# Mutations in a minibinder against Cmr5

The target is the CRISPR type III-B/RAMP module-associated protein Cmr5.

Target sequence: MTSLQKTLDQQRAADAWRCVSSCLNDAIAALNAEIQKAKDQKRRSDLERKLDLLKRERAANDWRKSYGSLARKVPMLVLTNGLGQTLAFLRSKGKDDQSDEHNVLFRHLSEWTMRQVAPNTKDGDLLKWMLNNDSAAYRRASTEALAYLVWLKRFAEAELPTEEE

Starting minibinder sequence: GDDDEEEDEEEEELLEKIKKKVKKKVKKMKKKVLKGEKDASDVTQFIFGLQDEYLAFFKNPKIRRKLARFLMKLAMKLLGIVAKVEAAAQ

Computed backbone of the complex, before any changes:
């Protein structure tokens, strides 16, 4: 009996669909993780307040608009500035806020791409990995990242609200 | 306003016409995929090209999203057929 195989494009699309469909939930999960780590009561209270606000319908919708807007732009950023500069840009905009759409998208892209180009690496930080590898590895990661990002953009166009909504 | 509602009705009618045109083009692509003449990259380029071509006809973001969703469903169907054809050829 022959088992079904999926093409790489099916796998890219499936991962991108999950990421787009659950992007807000991934942000919420990141906030919960930060709350569990918080040692300072003031920081924990601030994070819990942020979590409560993000769960409200308007804030949740605005967050999804922001992620969708970013997802629609990132493929061109990679084509224009390269993968490394794009990853650095996302990290710099998200700063230490793990629920920020730039950090959530960074993790979506990094985790997928690392699974393809470095599946045995324990830490899935694509920017760090690229700094420690040669130009051939960089080109492989860039090719895969771009192919994935095009699917992410297309699902964002299909599923996430725009600023005009 | 009233102009927005009239444009939305016109865009919904256009959407249905475009869906019919897209279905015809997808039927032709499906035949090529079943014959083994087109691979996953061909299907992906085909669907993304249709989205780029037809999405530009719409101003209403909800209607644009309906078209994008329709095209993504078709993309997943065609890629599934590619996977079956490639598995059968193994």
């Amino acid at each position: 009996m022959t088992s079904l195989q999926k093409t790489l494009d099916q796998q890219r699309a499936a991962d991108a669909w999950r990421c787009v469909s659950s992007c807000l939930n991934d942000a919420i999960a990141a906030l919960n993780a930060e709350i569990q780590k918080a040692k300072d009561q003031k920081r924990r209270s601030d994070l819990e307040r942020k979590l409560d606000l993000l769960k409200r319908e308007r804030a949740a919708n605005d967050w999804r608009k922001s992620y969708g807007s970013l997802a629609r732009k990132v493929p061109m950023l990679v084509l224009t500035n390269g993968l490394g500069q794009t990853l650095a840009f996302l990290r710099s905009k998200g700063k230490d806020d793990q629920s920020d759409e730039h950090n959530v998208l960074f993790r979506h892209l990094s985790e997928w791409t690392m699974r393809q180009v470095a599946p045995n690496t324990k830490d899935g930080d694509l920017l760090k990995w690229m700094l420690n590898n040669d130009s051939a590895a960089y080109r492989r990661a860039s090719t895969e990242a771009l192919a994935y990002l095009v699917w992410l953009k297309r699902f964002a166009e299909a599923e996430l609200p725009t600023e005009e909504e | 306003g009233d102009d927005d509602e009239e444009e939305d009705e016109e865009e919904e009618e256009l959407l249905e016409k475009i869906k019919k045109k897209v279905k015809k083009k997808v039927k032709k692509m499906k035949k090529k995929v079943l014959k083994g003449e087109k691979d996953a990259s061909d299907v992906t380029q085909f669907i993304f090209g249709l989205q780029d071509e037809y999405l530009a006809f719409f101003k209403n973001p909800k209607i644009r999203r309906k078209l994008a969703r329709f095209l993504m469903k078709l993309a997943m169907k065609l890629l599934g057929i590619v996977a079956k054809v490639e598995a059968a050829a193994q």

All structures and binding changes are computed by a structure prediction model, and none is measured.

Step 1. The mutation Arg65His falls in helix 3 of the binder, where the arginine lies against target Ala158 and Glu159 and forms a salt bridge with target Glu165. Predicted affinity decreases sharply relative to the starting design, which is retained. The variant has no reliably modelled binding pose. Histidine is shorter than arginine and mostly uncharged, so it probably cannot reach and complement this acidic stretch near the target's C-terminus.

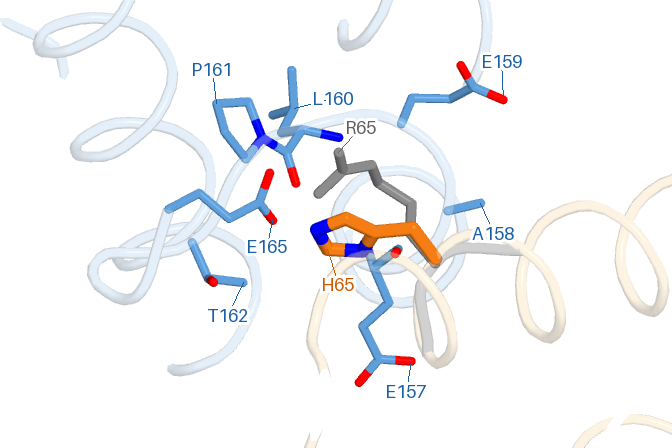
Arg65His overlaid on the earlier pose, with the old side chain in gray, the new one in orange and target residues, including Ala158, Glu159 and Glu165, in blue. Dashes in these pictures mark polar contacts in a single prediction; the discussion ignores those that don't recur across predictions.

Step 2. Arg65Tyr puts a larger aromatic residue in place of the same arginine, the partner of target Glu165. It underperforms the starting design in silico by a wide margin and is discarded. The model cannot place the binder with confidence. Tyrosine offers bulk and a hydroxyl group but no positive charge, which suggests that filling the space is not enough here.

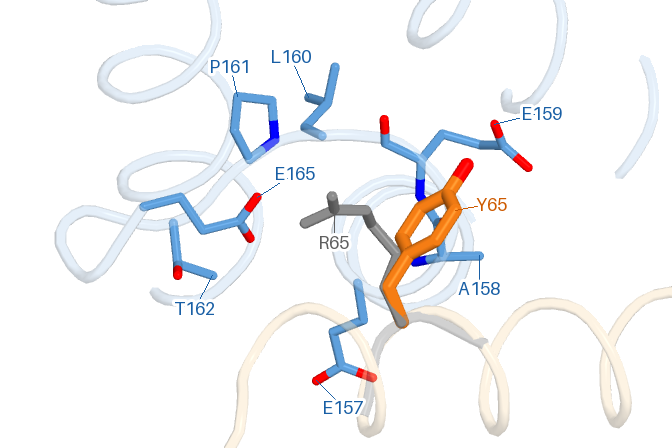
Arg65Tyr overlaid on the earlier pose, near target Ala158, Glu159 and Glu165.

Step 3. Ala83Leu enlarges a helix 3 residue that only grazes target Gln5, Lys6, Thr7 and Gln10. The mutation is predicted to destabilize the complex greatly, and the starting design stands. No dependable pose emerges. One possibility is that a branched, nonpolar side chain crowds the polar N-terminal segment of the target.

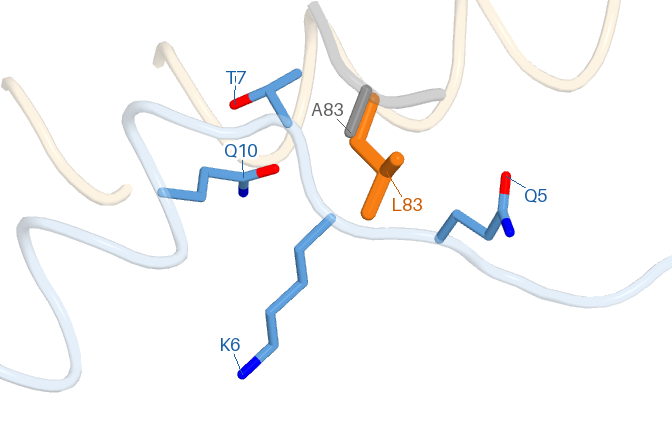
Ala83Leu beside target Gln5, Lys6, Thr7 and Gln10.

Step 4. Arg69Asn replaces the helix 3 arginine that forms a salt bridge with target Glu159. Predicted affinity falls far below that of the starting design, so the arginine stays. The variant's position on the target is too uncertain to assign contacts. Asparagine can form hydrogen bonds, but it probably lacks the length and charge needed to engage the glutamate.

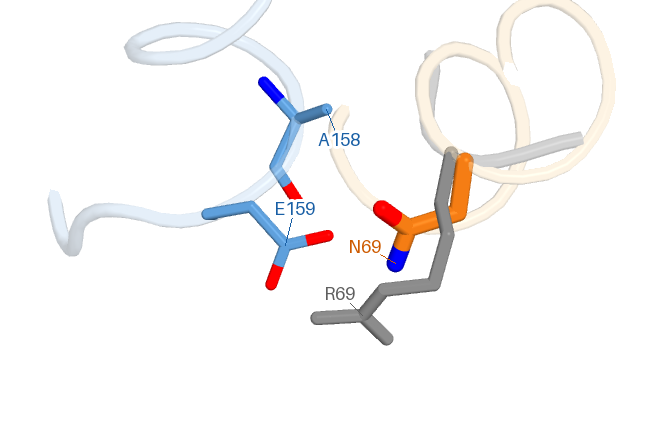
Arg69Asn superimposed on the earlier pose, with target Ala158 and Glu159.

Step 5. In helix 2, Thr44Lys changes a residue that hydrogen bonds to target Asp9 and rests against target Trp151. Predicted affinity increases, and the variant becomes the best design so far. The lysine lies against both residues and forms a salt bridge with Asp9, although it also comes close to the positive charge of target Arg12. The ion pair probably outweighs that repulsion, while lysine's hydrocarbon stem is well suited to contact with a tryptophan ring.

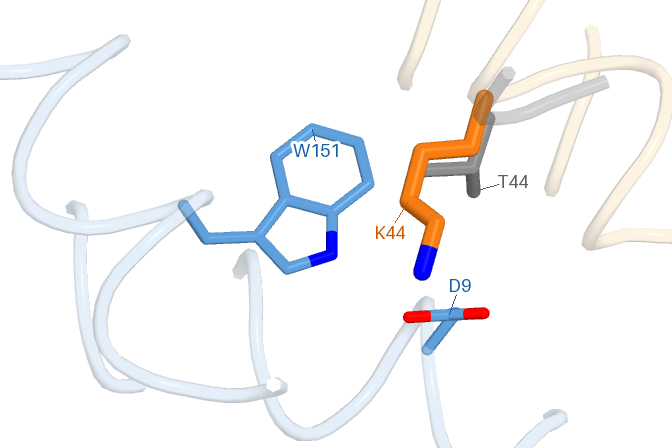
Thr44Lys with target Asp9 and Trp151.

Step 6. Ala40Thr, made on the Lys44 design, adds a branched polar side chain where the helix 2 alanine touches target Thr7. A large predicted destabilization follows, and the mutation is dropped. The threonine contacts target Asp9 instead of Thr7. Elsewhere, binder Ala75 loses contact with target Trp151, and binder Leu79 with target Gln10. The extra bulk appears to shift the binder enough to loosen the fit of helix 3.

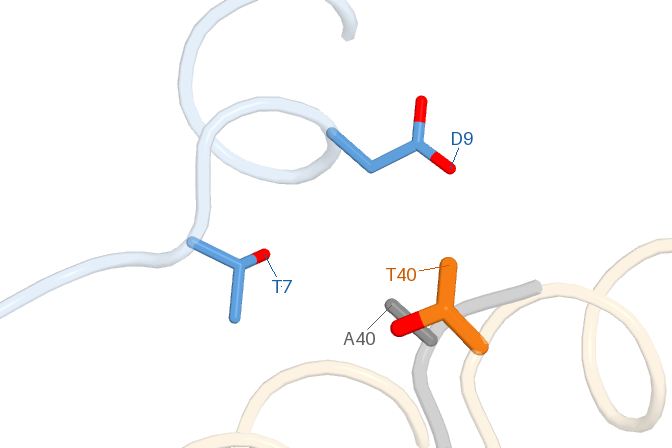
Ala40Thr next to target Thr7 and Asp9.

Step 7. Ala83Gly removes the methyl group from the binder residue that lightly brushes target Gln5, Lys6, Thr7 and Gln10. The variant outperforms the best design so far in silico, and Gly83 is carried forward with Lys44. The glycine makes only faint contact with target Thr7, and binder Lys44 no longer sits close to target Arg12. Together with the leucine result, this suggests that the target's N-terminal segment benefits from more room, although no new contact at position 83 explains the gain.

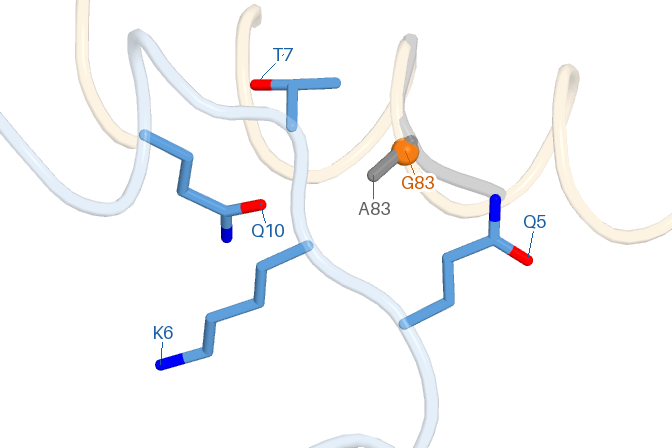
Ala83Gly beside target Gln5, Lys6, Thr7 and Gln10.

Step 8. Glu9Ala removes a negative charge from binder helix 1, at a position with no persistent target contact. Predicted affinity is essentially unchanged, and the mutation is not adopted. The alanine also makes no lasting contact. Binder Lys44 returns to the vicinity of target Arg12 at no evident cost, which argues against their separation as the main reason for the gain in step 7.

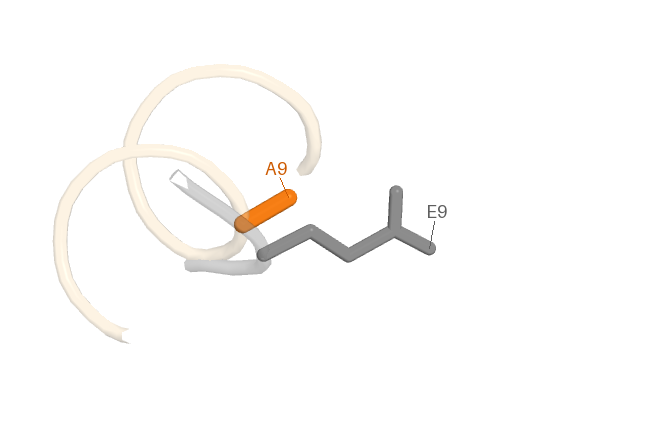
Binder mutation Glu9Ala, with no target residue near enough to be drawn.

Step 9. Lys44Thr restores the original threonine while keeping Gly83, replacing the lysine that pairs with target Asp9 and leans on target Trp151. Predicted affinity decreases steeply against the best design so far, so Lys44 remains. The threonine still touches Trp151 but offers Asp9 a hydrogen bond in place of the salt bridge. The exchange has now been made in both directions, and both results point to the value of a charged partner for Asp9.

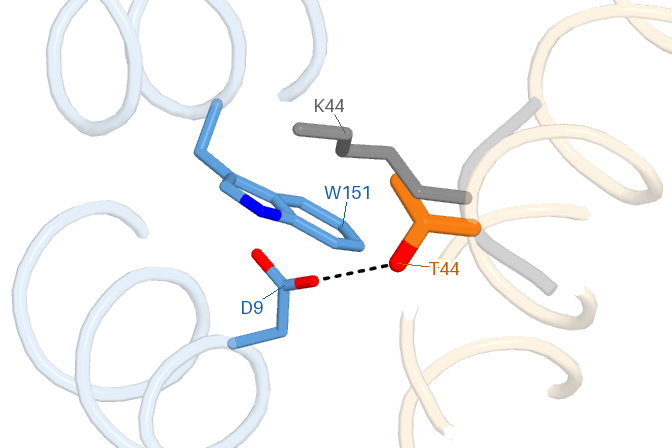
Lys44Thr with target Asp9 and Trp151.

Step 10. Gly1Ser adds a small polar side chain to the binder's first residue, which lies in a loop and has no regular contact with the target. The variant performs about as well in silico as the best design so far, which is kept. Serine does not engage the target either, the likely reason that it makes little difference.

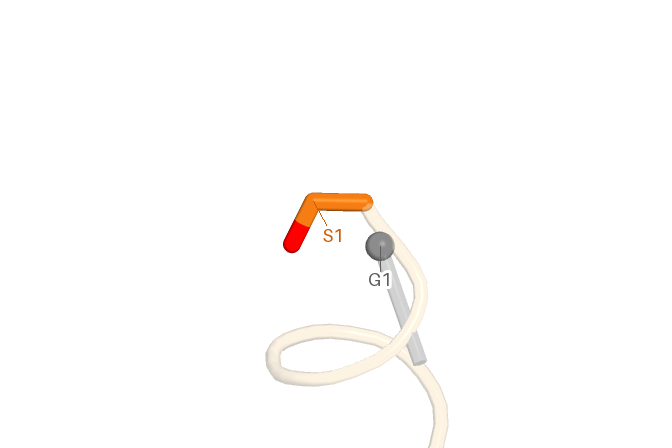
Binder mutation Gly1Ser, with no target residue within drawing range.

Step 11. Ala75Phe introduces an aromatic ring where the helix 3 alanine sits against target Trp151. The mutation is predicted to destabilize the complex severely and is rejected. The model finds no convincing arrangement of the two proteins. Although aromatic rings can stack favorably, alanine already reaches the tryptophan, so there is probably no room for a much larger side chain.

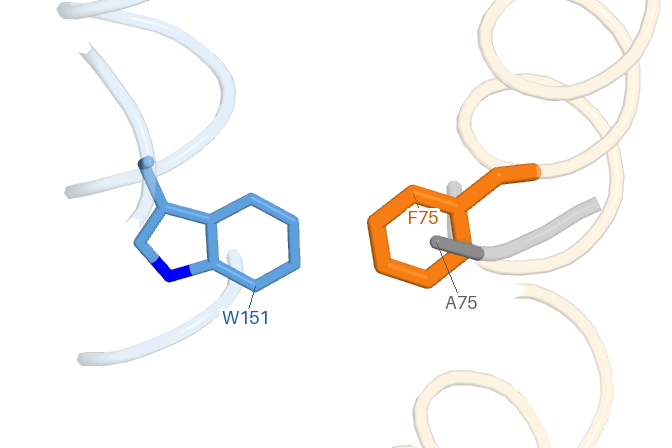
Ala75Phe next to target Trp151.

Step 12. Phe48Glu places an acidic residue in helix 2, where the phenylalanine nestles against target Val150, Trp151 and Arg154. The variant falls far short of the best design so far in silico and is set aside. Its pose is unresolved. Glutamate could in principle pair with Arg154, but losing the ring and bringing a charge against valine and tryptophan probably costs much more.

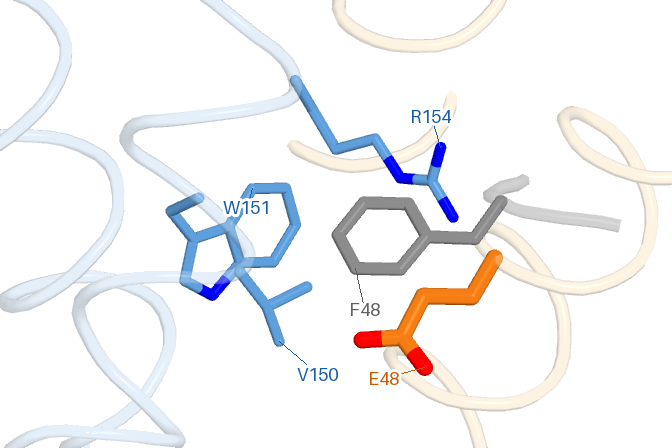
Phe48Glu with target Val150, Trp151 and Arg154.

Step 13. Lys84Glu reverses the charge of a helix 3 residue that follows binder Gly83 but has no sustained target contact. Predicted affinity holds roughly level, and the lysine is retained. The glutamate likewise finds no stable partner on the target. Charge seems to matter little here, even directly beside a position that is sensitive to size.

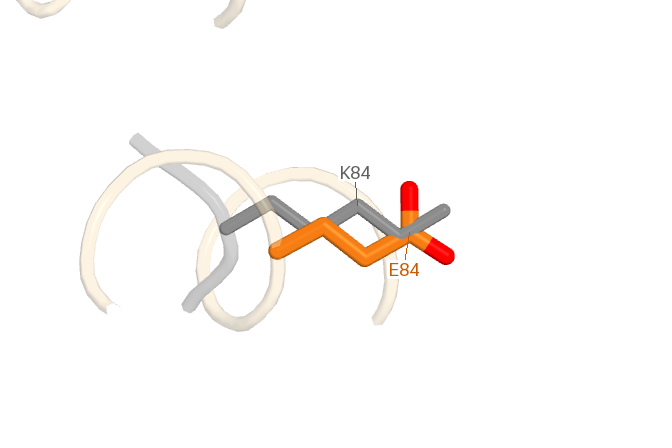
Binder mutation Lys84Glu, with no target residue close enough to show.

Step 14. Arg65Tyr is now made on the design carrying Thr44Lys/Ala83Gly, in which the arginine still contacts target Ala158 and Glu159 and pairs with target Glu165. Predicted affinity decreases greatly, and Arg65 is kept. As in step 2, no trustworthy pose results. The gains elsewhere apparently cannot make up for losing this arginine's charge and packing.

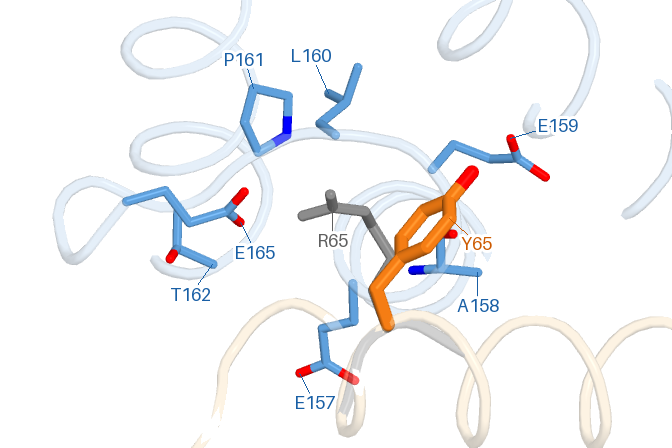
Arg65Tyr superimposed on the earlier pose, near target Ala158, Glu159 and Glu165.

Step 15. Phe48Tyr adds a hydroxyl group to the binder ring that contacts target Val150, Trp151 and Arg154. This small chemical change is predicted to destabilize the complex strongly, and the phenylalanine stays. The binder cannot be positioned with any certainty. A plausible reading is that the site fits phenylalanine closely, so that the hydroxyl either clashes or is buried without a hydrogen-bond partner.

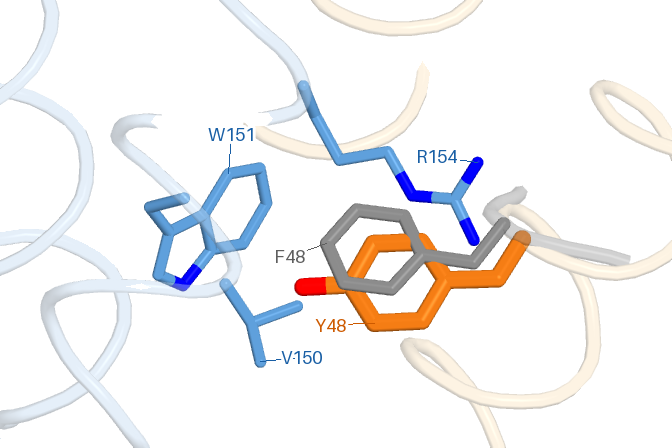
Phe48Tyr beside target Val150, Trp151 and Arg154.

Step 16. Phe48Ser substitutes a small polar side chain for the same ring on target Val150, Trp151 and Arg154. The variant underperforms heavily in silico, leaving the best design so far in place. Again there is no reliable pose to inspect. Serine is probably too small to cover this surface, and the glutamate, tyrosine and serine results together suggest a need for a large, wholly nonpolar side chain.

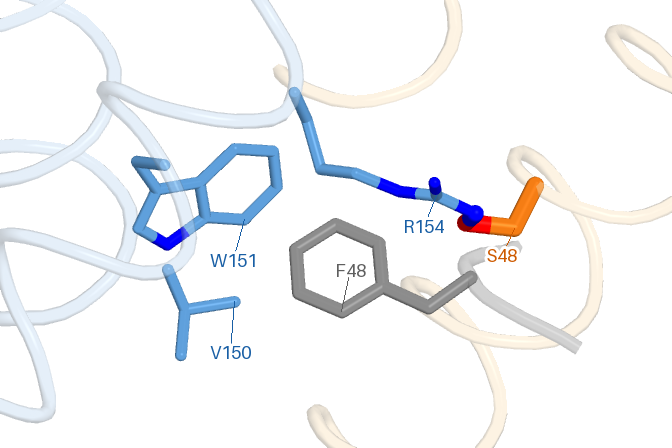
Phe48Ser near target Val150, Trp151 and Arg154.

Step 17. Ala75Leu puts a larger aliphatic side chain at the binder position where alanine meets target Trp151. Predicted affinity decreases by a large margin, and the mutation is not kept. Leucine still touches Trp151, and binder Leu79 gains a backbone hydrogen bond to target Gln10. However, binder Met72 loses its contacts with target Trp151 and Arg154, and binder Met76 separates from target Ala14. Leucine probably acts as a wedge that lifts neighboring residues off the target, consistent with the phenylalanine result in step 11.

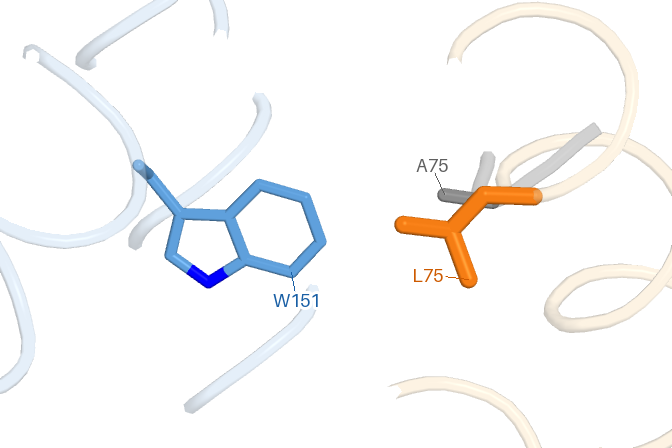
Ala75Leu next to target Trp151.

Step 18. Arg69Val exchanges the binder arginine that pairs with target Glu159 for a short, branched, nonpolar residue. The complex is predicted to be far less stable than with the best design so far, and Arg69 is retained. The model settles on no clear pose. As with asparagine, loss of the salt bridge is the likely cause, and valine's weaker tendency to form helices may add to it.

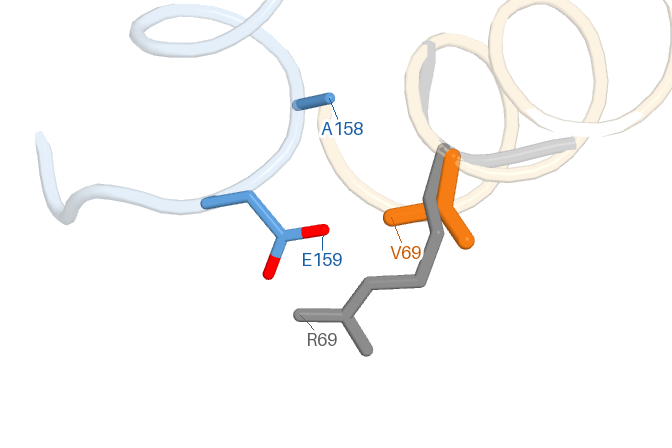
Arg69Val overlaid on the earlier pose, with target Ala158 and Glu159.

The best design overall carries Thr44Lys/Ala83Gly. It far outperforms the starting design in silico, and its interface is predicted with confidence.

Final sequence: GDDDEEEDEEEEELLEKIKKKVKKKVKKMKKKVLKGEKDASDVKQFIFGLQDEYLAFFKNPKIRRKLARFLMKLAMKLLGIVGKVEAAAQ

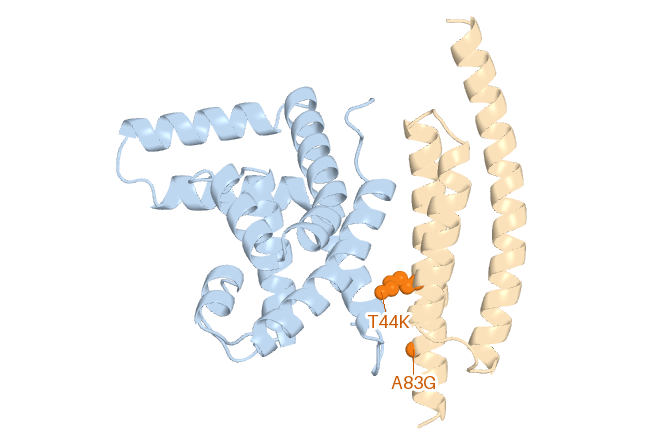
The whole final complex, with the target in pale blue, the binder in pale orange and the Thr44Lys/Ala83Gly changes as orange spheres.

The predictions favor a binder whose helices 2 and 3 fit closely around target Trp151. Binder Phe48 covers target Val150, Trp151 and Arg154, while binder Met72 lies against target Trp151, Arg154, Phe155 and Ala158. Binder Met76 extends this packing to target Ala13, Ala14, Trp17 and Phe155, and binder Leu79 to target Asp9, Gln10 and Trp151. Of these binder positions only 48 is varied, and there phenylalanine is strongly preferred, even over tyrosine.

Around that core, the model favors long, positively charged binder side chains facing the target's acidic residues: Lys44 for Asp9, Arg65 for Glu165 and Arg69 for Glu159. Binder Asp52 also pairs with target Arg154, and binder Gln51 hydrogen bonds to target Glu157, though neither contribution is tested.

Where the two proteins appear to leave little room, small binder residues do best: alanine at 40 and 75, and glycine at 83. The mutations at binder positions 1, 9 and 84, outside the interface, have little predicted effect. The changes to avoid, according to the predictions, are added bulk at 40, 75 or 83, polar groups at 48, and loss of positive charge at 44, 65 or 69.